How a Binder Meets the Acidic Face of CutA

We begin with a tryptophan. It is the only one in the patch of target surface that concerns us today, and it sits among charged neighbours: acids on one side, arginines on the other. The target is CutA, the periplasmic divalent cation tolerance protein, from Gammaproteobacteria. The binder is an antibody Fv, a heavy and a light variable domain, and we follow it through a series of substitutions, each made on the best design so far, which I call the parent sequence. Everything here is computed, structures and outcomes alike: a model judges each interface, and nothing has been measured in the laboratory.

The target sequence: MTMPDSPTTARTDCLLVITTVDDRTLADDLAQELVEQRLAACVHILGAGRSVYRWQEEVEDAEEHTLLIKTSAPSYDSLQDWLAQRHPYETPELIALPITQGLPDYLDWIRQCTR

The starting antibody, heavy then light: VH: QVQLTESGPGLVAPSQSLSITCTVSGFEDFSGRYHWVRQPPGKGLEWLVVIGYNGNTAYNSALKSRLSISKDNSKSQVFLKMNSLQTDDTAMYYCARLLGEHYWGQGTTLTVSS VL: DIELTQSPATLSVTPGDSVSLSCRASQSIGHALHWYQQKSHESPRLLIKYADNLQSGIPSRFSGSGSGTDFTLSINSVETEDFGMYFCQQDHNWPYTFGGGTKLEIK

Predicted starting complex, target first:
């Protein structure tokens, strides 16, 4: 009897990238341009939320907008460089999560949009 | 309608300083990235400087020592200052917003002459 | 700095001709290349954003293509209002830079 592969080996070449900004107009502009230049297939902007974090020994908070960015692995380095250059912070929140499974036609669409 | 309107001194003597104001109207939110670009008569466009959403800036390195940019969010204004003017600084100066939709002002002419 | 080289410097054409304008970057800029039209005494007008995204209100006879270092603006069946200067611009890296322009003029 063979067991299926573990979940940690079932990865696609698609990524969910997360970044936050504290300006709604910037969020809208970044999302528009990421899609226009084929660095992302889709950007979903979550409405304003509250971030709580530690900065220089103090706990602070800010109102931020979250960008959920669907892209492909071949595009990630370019996406990261483009975003970092335009992000207001020197060390922005910018992380990628592997998409382990997804609807095949949707994953194909992500690959096509980021070519 | 979004409009960017430059206003400046028109004529300035060499070695003096330039101050130009870009007034932004028609936006509900002034937030954005604002650029200054110049065009000498009969020549191409030269990018000068940008000020971003949180006030971060980047400068044309060849001109950095003479340039500064700032903004006043309460007045929806962006300011360019350039020191030590020379005759080859004579140009049309444009204010532009170049992330998202692109908007250009009509420009203001600067002549540097004694 | 990323240098943009436009060619040809001048195109002389008759209305109805189809033309292609070239812009070459000194290093790869991905898709970060924009095309502007500028008529005498006017501000630049954005035609194409990120190599091939035709802007709202721009006639469909304009199109863009390319990535990396070589980019083309095409005008299918030039009309009399199309004569003027055409500039490419990159925003891949600071500083932003512009090409020297191509003048499209009536033959």
């Amino acid at each position: 009897m063979t067991m299926p592969d573990s979940p940690t080996t079932a990865r696609t070449d698609c990524l969910l990238v997360i970044t936050t900004v504290d300006d709604r107009t910037l969020a809208d502009d970044l999302a528009q341009e990421l899609v226009e230049q084929r660095l992302a297939a889709c950007v979903h902007i979550l409405g304003a939320g509250r971030s709580v974090y530690r900065w220089q020994e103090e706990v602070e908070d800010a109102e931020e907008h979250t960008l959920l960015i669907k892209t492909s692995a071949p595009s990630y380095d370019s996406l990261q460089d483009w975003l970092a250059q335009r992000h207001p912070y020197e060390t922005p929140e910018l992380i990628a999560l592997p998409i382990t499974q997804g609807l095949p036609d949707y994953l194909d669409w992500i690959r096509q949009c980021t070519r | 309608q979004v409009q960017l309107t430059e206003s400046g001194p028109g004529l300035v003597a060499p070695s003096q300083s330039l101050s130009i104001t870009c007034t932004v109207s028609g936006f509900e939110d002034f937030s954005g990235r604002y650029h200054w670009v110049r065009q000498p008569p009969g020549k191409g466009l030269e990018w000068l400087v940008v000020i971003g959403y949180n006030g971060n800036t980047a400068y044309n390195s060849a001109l950095k020592s003479r340039l500064s940019i700032s903004k006043d969010n309460s007045k929806s204004q962006v300011f360019l200052k350039m020191n030590s003017l020379q005759t080859d600084d004579t140009a049309m100066y444009y204010c532009a917003r170049l992330l998202g939709e692109h908007y250009w002002g009509q420009g203001t002419t600067l002549t540097v002459s004694s | 700095d990323i240098e943009l080289t436009q060619s040809p410097a001048t195109l002389s054409v008759t209305p109805g001709d189809s033309v292609s304008l070239s812009c070459r970057a000194s290093q790869s800029i991905g898709h970060a290349l924009h095309w502007y039209q500028q008529k005498s005494h006017e501000s630049p007008r954005l035609l194409i954003k990120y190599a091939d995204n035709l802007q709202s209100g721009i006639p469909s006879r304009f199109s863009g293509s390319g990535s990396g270092t070589d980019f083309t603006l095409s005008i299918n069946s030039v009309e009399t209002e199309d004569f003027g200067m055409y500039f490419c611009q990159q925003d891949h890296n600071w500083p932003y830079t512009f090409g020297g322009g191509t003048k499209l003029e009536i033959k």

Binder residues carry the prefix H: or L:, target residues carry none, and numbers run sequentially along each chain. Our tryptophan is Trp82. The acids are Asp22, Asp23, Asp29, Glu33 and Glu36; the arginines are Arg38, Arg86 and Arg115. In the starting model, H:Leu99 packs on Trp82, H:Arg97 forms a salt bridge with Asp29, and L:Lys49 does the same with Glu33 and Glu36. H:Arg33, by contrast, lies against Arg86, like charge facing like.

We start in CDR-L2, with L:Tyr50 to Leu. Predicted affinity is far lower, and the parent sequence stays. The tyrosine packs on Glu33, Glu36 and Gln37 and hydrogen-bonds to Glu33. With leucine, the model finds no placement it trusts, so there are no new contacts to read. A likely reason is that leucine offers neither an aromatic ring nor a polar group to this acidic surface.

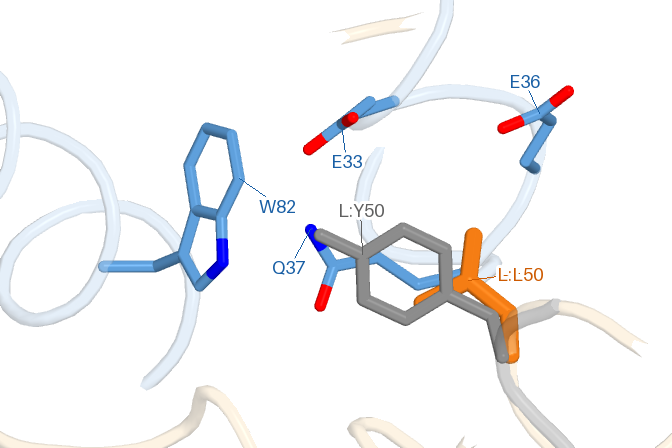
L:Tyr50 to Leu, laid onto the earlier pose, with the old side chain in gray, the new one in orange and target residues Glu33, Glu36, Gln37 and Trp82 in blue. These views use one predicted model apiece and draw its polar contacts as dashes; a bond that most other predictions lack is treated as absent in the text.

Next comes the tip of CDR-H3, with H:Leu99 to Ile. Computed binding hardly moves, and the parent sequence is kept. Leucine packs on Asp29, Glu33 and Trp82; isoleucine still packs on the two acids but no longer on the tryptophan. The side chains are alike in size and greasiness, which probably explains the small effect.

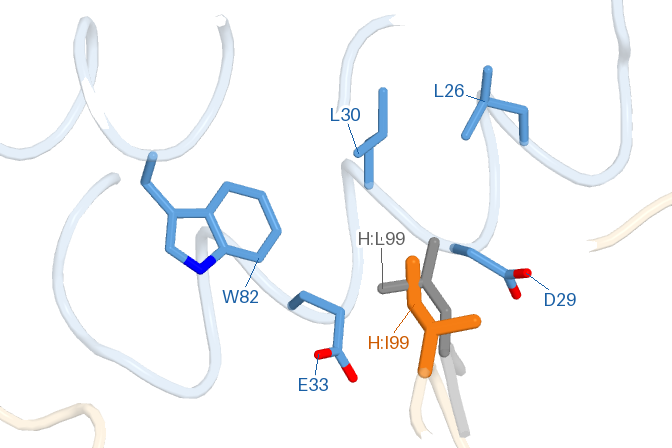
H:Leu99 to Ile, beside target residues Leu26, Asp29, Leu30, Glu33 and Trp82.

Now a pair on the light chain: L:Lys49 to Phe, in the framework, and L:Tyr50 to Trp. Computed binding drops a long way, and we return to the parent sequence. The lysine's salt bridges to Glu33 and Glu36 are at stake, as is the tyrosine's hydrogen bond to Glu33. The model again commits to no arrangement. Losing a positive charge that faces acids may well contribute, but the pair cannot be split.

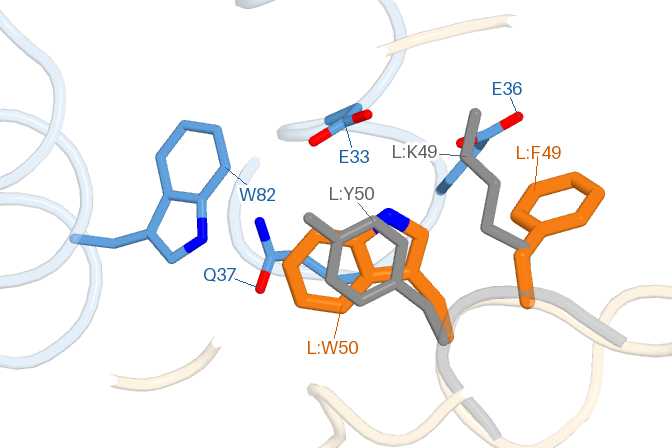
L:Tyr50 to Trp and L:Lys49 to Phe, laid onto the earlier pose, near target residues Glu33, Glu36, Gln37 and Trp82.

The following design joins the chains: H:Tyr53 to Asn, in CDR-H2, with L:Lys49 to Asn. Predicted affinity is again far lower, so nothing is carried forward. H:Tyr53 packs on Asp23, Thr25 and Leu26 and hydrogen-bonds to Asp29, while L:Lys49 pairs with its acids. Asparagine is smaller than tyrosine and lacks lysine's charge, so both sites plausibly lose something, though no reliable pose shows how.

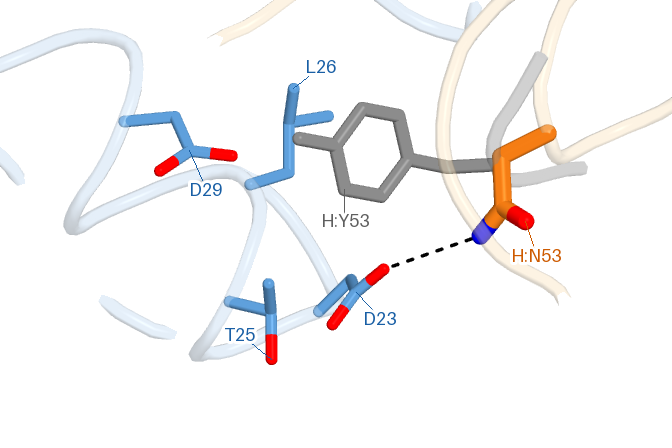
H:Tyr53 to Asn, with target residues Asp23, Thr25, Leu26 and Asp29.

We stay with H:Tyr53, this time to Pro, alongside L:Tyr50 to Leu. The predicted loss is large, and the parent sequence stands. Two tyrosines that pack on the target disappear together, and the model cannot place the result with confidence. Since the leucine alone already produces a large predicted loss, it may account for much of this one; what the proline adds is unclear.

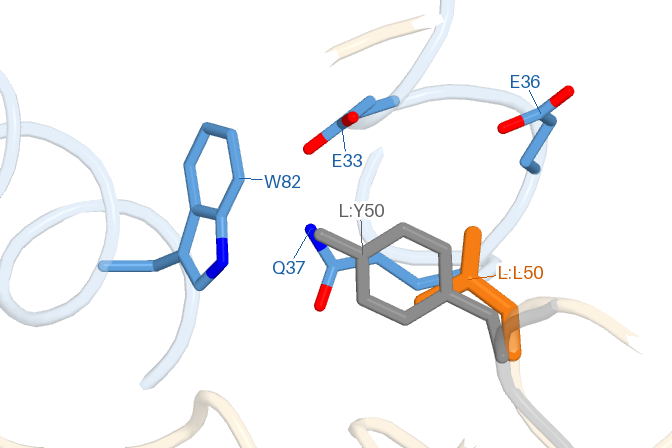
L:Tyr50 to Leu, laid onto the earlier pose, with target residues Glu33, Glu36, Gln37 and Trp82.

Consider next H:Gly52 to Gln, in CDR-H2, and L:His31 to Tyr, in CDR-L1. Computed binding goes up, and this design becomes the parent sequence. The glycine has no steady contact; the glutamine just grazes Arg86 and Pro88. The histidine packs on Gln37, whereas the new tyrosine packs on Arg115. Nearby, H:Tyr53 trades its hydrogen bond to Asp29 for one to Asp22. A broad aromatic ring against an arginine is a plausible source of the gain, but the substitutions arrive together and share the credit.

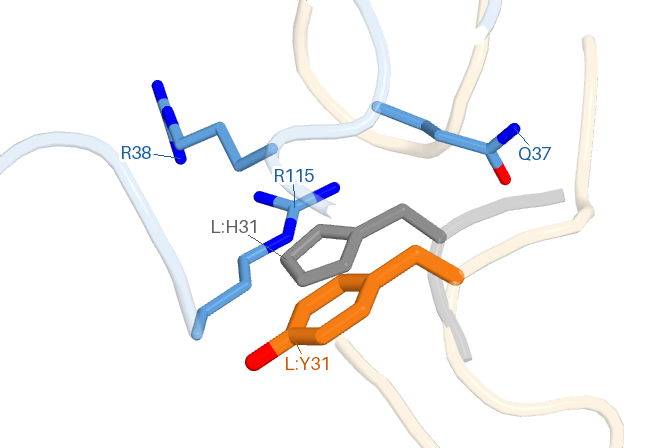
L:His31 to Tyr, with target residues Gln37, Arg38 and Arg115.

On this new parent we try H:Tyr53 to Lys with L:Lys49 to Arg. Predicted affinity is lower, and the parent sequence holds. The new H:Lys53 forms salt bridges with Asp22 and Asp23, in place of the tyrosine's packing on Asp22, Asp23, Leu26 and Pro88. L:Arg49 keeps its pairing with Glu36 but not with Glu33, and H:Arg97 loses its salt bridge with Asp29. Perhaps the added charge does not repay the lost packing and the lost ionic contacts.

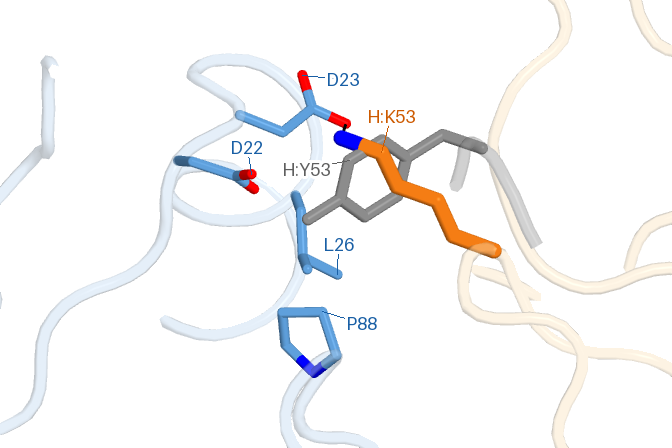
H:Tyr53 to Lys, with target residues Asp22, Asp23, Leu26 and Pro88.

Back to CDR-L1, and L:Gly30 to Glu. Computed binding is essentially unchanged, and the parent sequence carries on without it. Glycine has no steady contact here; glutamate hydrogen-bonds to Ser78. That one polar contact, it seems, is worth little overall.

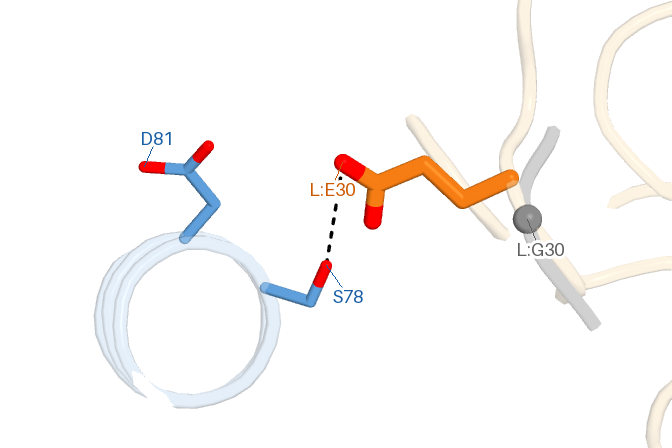
L:Gly30 to Glu, near target residues Ser78 and Asp81.

Two recently changed positions come round again, with H:Gln52 to Ser and L:Tyr31 to Phe. The prediction stays level, and the parent sequence is retained. Serine gives up the glutamine's light touch on Arg86 and Pro88, while phenylalanine packs on Arg115 just as tyrosine does. The ring is what the two residues at L:31 share, so the ring, rather than the hydroxyl, may be what counts there.

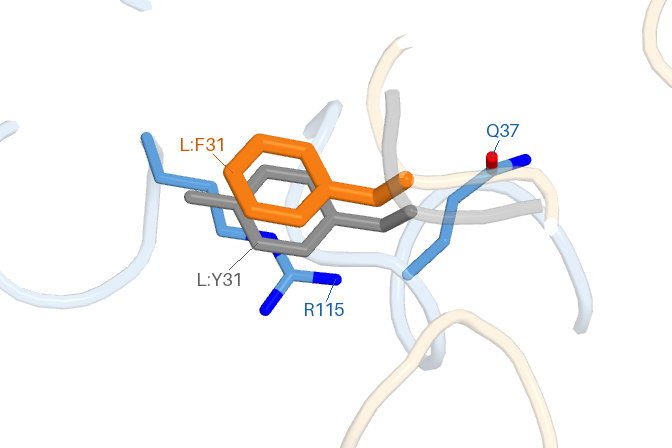
L:Tyr31 to Phe, with target residues Gln37 and Arg115.

Now a more drastic-looking pair: H:Tyr53 to Gly and L:Lys49 to Gln. Computed binding is about the same, and the parent sequence remains. Glycine only brushes Asp23 and Thr25, and glutamine makes no steady contact, so much is given up. But the whole pose shifts. H:Arg33 now forms a salt bridge with Glu33, and the side chain of H:Gln52 hydrogen-bonds to the backbone of Arg86. These new contacts may offset the losses, which suggests that the binder can settle on this surface in more than one way.

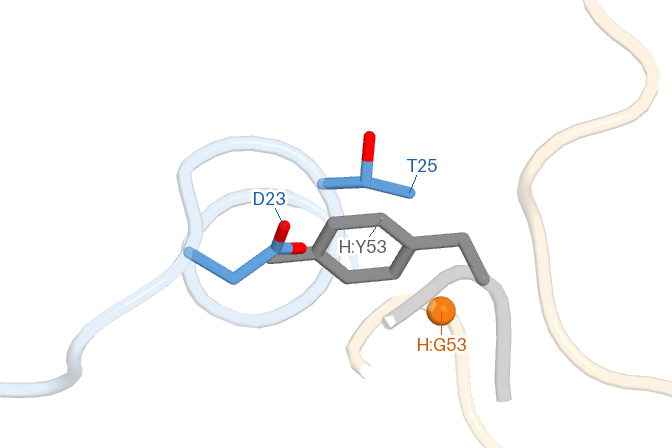
H:Tyr53 to Gly, with the old binder laid onto the new pose, near target residues Asp23 and Thr25.

In CDR-L1 again, we make a single substitution, L:Ala32 to Asn. Predicted affinity is higher, and asparagine joins the parent sequence. Alanine touches nothing steadily; asparagine makes only faint contact with Gln37, Trp82 and Arg86. A polar side chain may suit these largely polar surroundings, but contacts this slight do not really explain the gain.

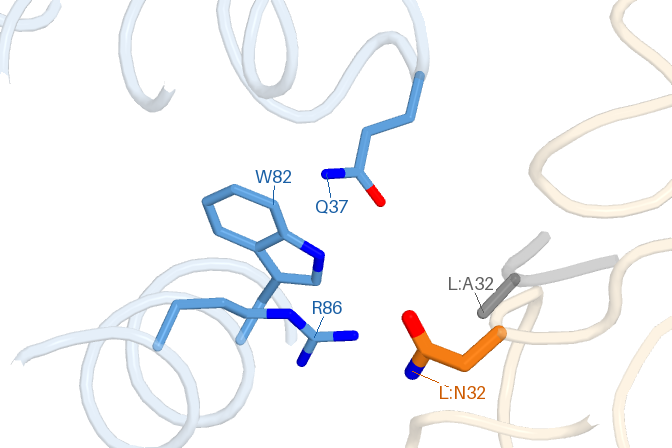
L:Ala32 to Asn, with target residues Gln37, Trp82 and Arg86.

The next design combines H:Asn56 to Val, in CDR-H2, with H:Leu99 to Tyr. Predicted affinity falls far, and the parent sequence is kept. The asparagine's side chain hydrogen-bonds to the backbone of Pro88, which valine cannot do. The leucine packs on Glu33, Trp82 and Arg86, and tyrosine is considerably bulkier. Poor fit at H:99 is one possibility, but the model gives no dependable pose, and the two effects stay tangled.

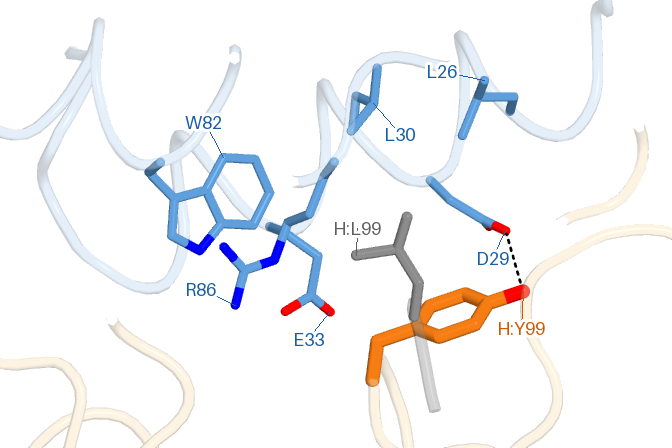
H:Leu99 to Tyr, with target residues Leu26, Asp29, Leu30, Glu33, Trp82 and Arg86.

Here is a cleaner question: H:Tyr53 to Phe, alone. Computed binding goes down, and the parent sequence stays. Phenylalanine still packs well, on Asp22, Asp23, Leu26 and Pro88, but the tyrosine's hydrogen bond to Asp29 is gone. The two side chains differ only by a hydroxyl, so the loss probably reflects the value of a polar group among these acids.

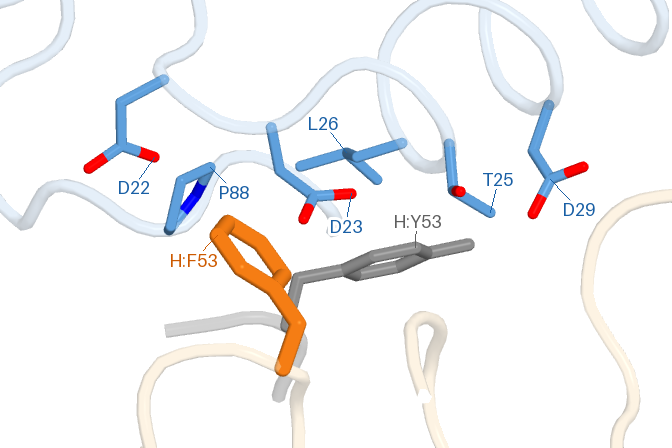
H:Tyr53 to Phe, with target residues Asp22, Asp23, Thr25, Leu26, Asp29 and Pro88.

We turn to the mismatch noted at the outset, with H:Arg33 to Glu, in CDR-H1. Computed binding barely changes, and the parent sequence is left alone. The like-charge contact with Arg86 does become a salt bridge. Yet L:Asp91 loses its own salt bridge with that same arginine, along with a hydrogen bond from its backbone. One acid may simply be replacing another as Arg86's partner.

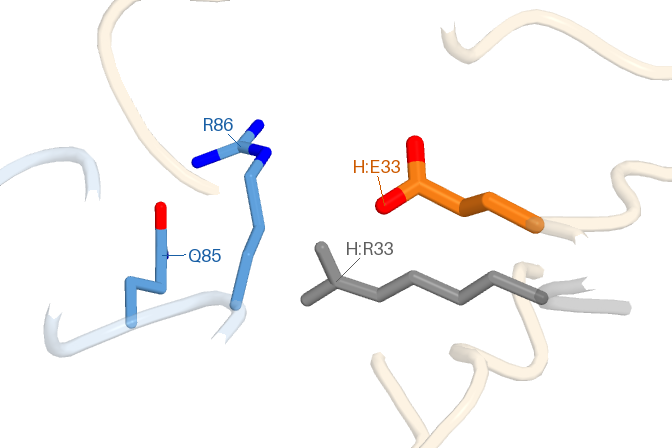
H:Arg33 to Glu, with target residues Gln85 and Arg86.

Another light-chain pair follows: L:Lys49 to His and L:Trp94 to Thr, the latter in CDR-L3. Predicted affinity is lower, and the parent sequence survives. Histidine packs on Glu36 and hydrogen-bonds to it, but the lysine's salt bridges to Glu33 and Glu36 are lost. Threonine scarcely meets Gln85, where tryptophan packs. Weaker charge pairing and a smaller side chain both point downward, and we cannot say which matters more.

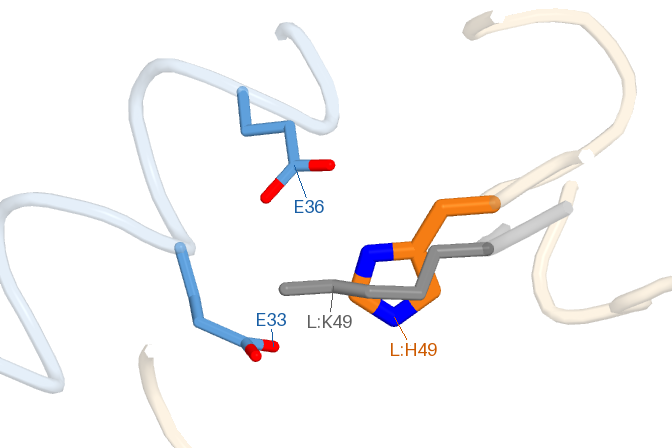
L:Lys49 to His, with target residues Glu33 and Glu36.

Then H:Ser31 to Ala, in CDR-H1, with L:Asn53 to Arg, in CDR-L2. Computed binding falls steeply, and neither change is kept. Alanine packs on Asp23 but cannot keep the serine's hydrogen bond to it. The asparagine's side chain hydrogen-bonds to the backbone of Glu36; arginine packs on Glu36 instead and sits close to Arg38. That like-charge approach is a plausible part of the cost, although the pair leaves it unproven.

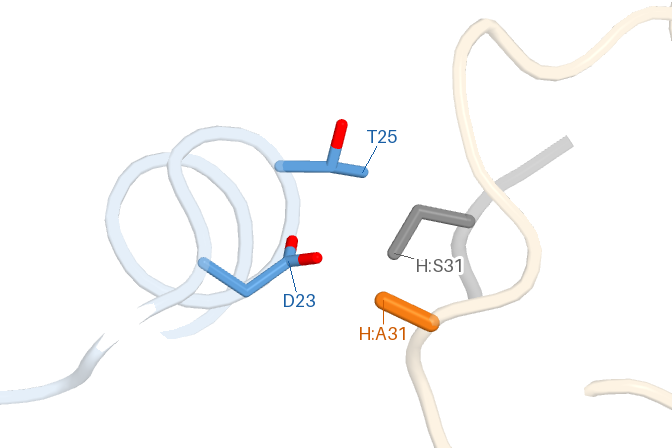
H:Ser31 to Ala, with target residues Asp23 and Thr25.

Finally, two glutamates go in together: H:Arg33 to Glu and L:Gly30 to Glu. Predicted affinity is higher, and this design replaces the parent sequence. H:Glu33 forms a salt bridge with Arg86. L:Glu30 now reaches Arg115, packing on it and forming a salt bridge. The pose shifts too, and the side chains of H:Asn54 and H:Asn56 gain hydrogen bonds to the backbone of Gln85. Opposite charges facing both arginines probably help. H:Glu33 alone is neutral on this same parent, so the gain appears only once L:Glu30 joins it; L:Glu30 alone is neutral too, but on an earlier parent without L:Asn32.

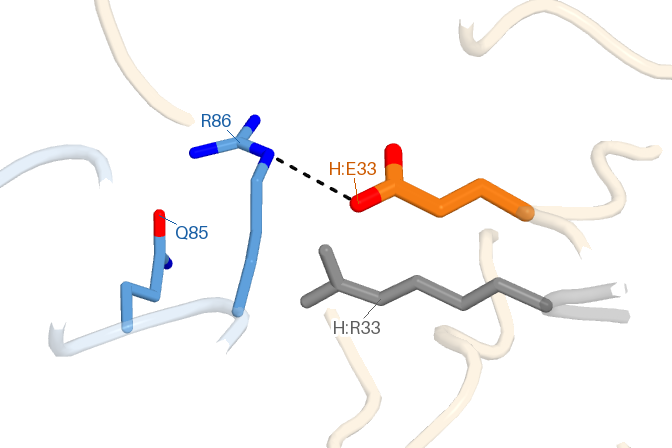
H:Arg33 to Glu, with target residues Gln85 and Arg86.

That is the last design, and it is the overall best. It carries H:Gln52, L:Tyr31, L:Asn32, H:Glu33 and L:Glu30, and its predicted affinity is far higher than that of the starting antibody.

The final sequence, heavy then light: VH: QVQLTESGPGLVAPSQSLSITCTVSGFEDFSGEYHWVRQPPGKGLEWLVVIQYNGNTAYNSALKSRLSISKDNSKSQVFLKMNSLQTDDTAMYYCARLLGEHYWGQGTTLTVSS VL: DIELTQSPATLSVTPGDSVSLSCRASQSIEYNLHWYQQKSHESPRLLIKYADNLQSGIPSRFSGSGSGTDFTLSINSVETEDFGMYFCQQDHNWPYTFGGGTKLEIK

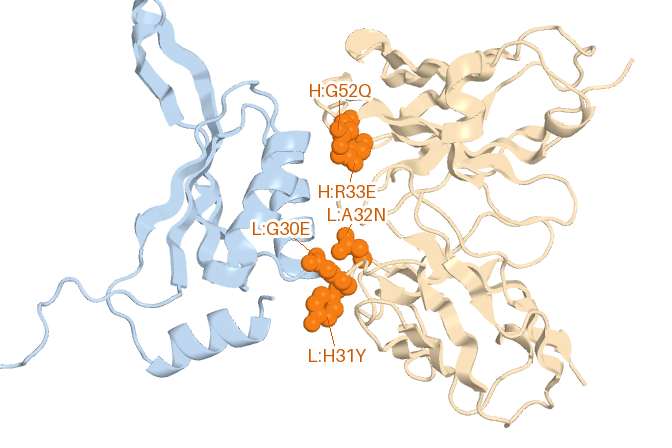
The whole final complex, with the target in pale blue, the binder in pale orange and the side chains that differ from the start as orange spheres.

So what does this target want from a binder? The predictions favor matching its charges. Toward Arg86 and Arg115 they favor acids, as at H:33 and L:30, with an aromatic ring at L:31, where tyrosine and phenylalanine do equally well in the one comparison we have. Asparagine is favored at L:32, for reasons the contacts leave open.

Toward Glu33 and Glu36, lysine at L:49 looks best. Its replacements always come with a partner, and most of those pairs lower predicted affinity; the glutamine pair holds level, but in a shifted pose. Beside it, L:Tyr50 is the clearest residue to keep, since leucine alone brings a large predicted loss.

Near Asp22, Asp23 and Asp29, H:53 favors tyrosine, with both its ring and its hydroxyl, though glycine is tolerated in that same shifted pose. Against Trp82, H:99 accepts leucine or isoleucine; tyrosine is suspect, but was tried only alongside the loss of H:Asn56.

What to avoid? On these predictions, be wary of stripping polar groups from the tyrosines that face the acids, and of placing positive charge near Arg38. Be cautious, too, about changing H:Ser31, L:Asn53 or L:Trp94, whose individual worth remains unresolved. And remember that a new charge pair helps only if it costs no better contact elsewhere.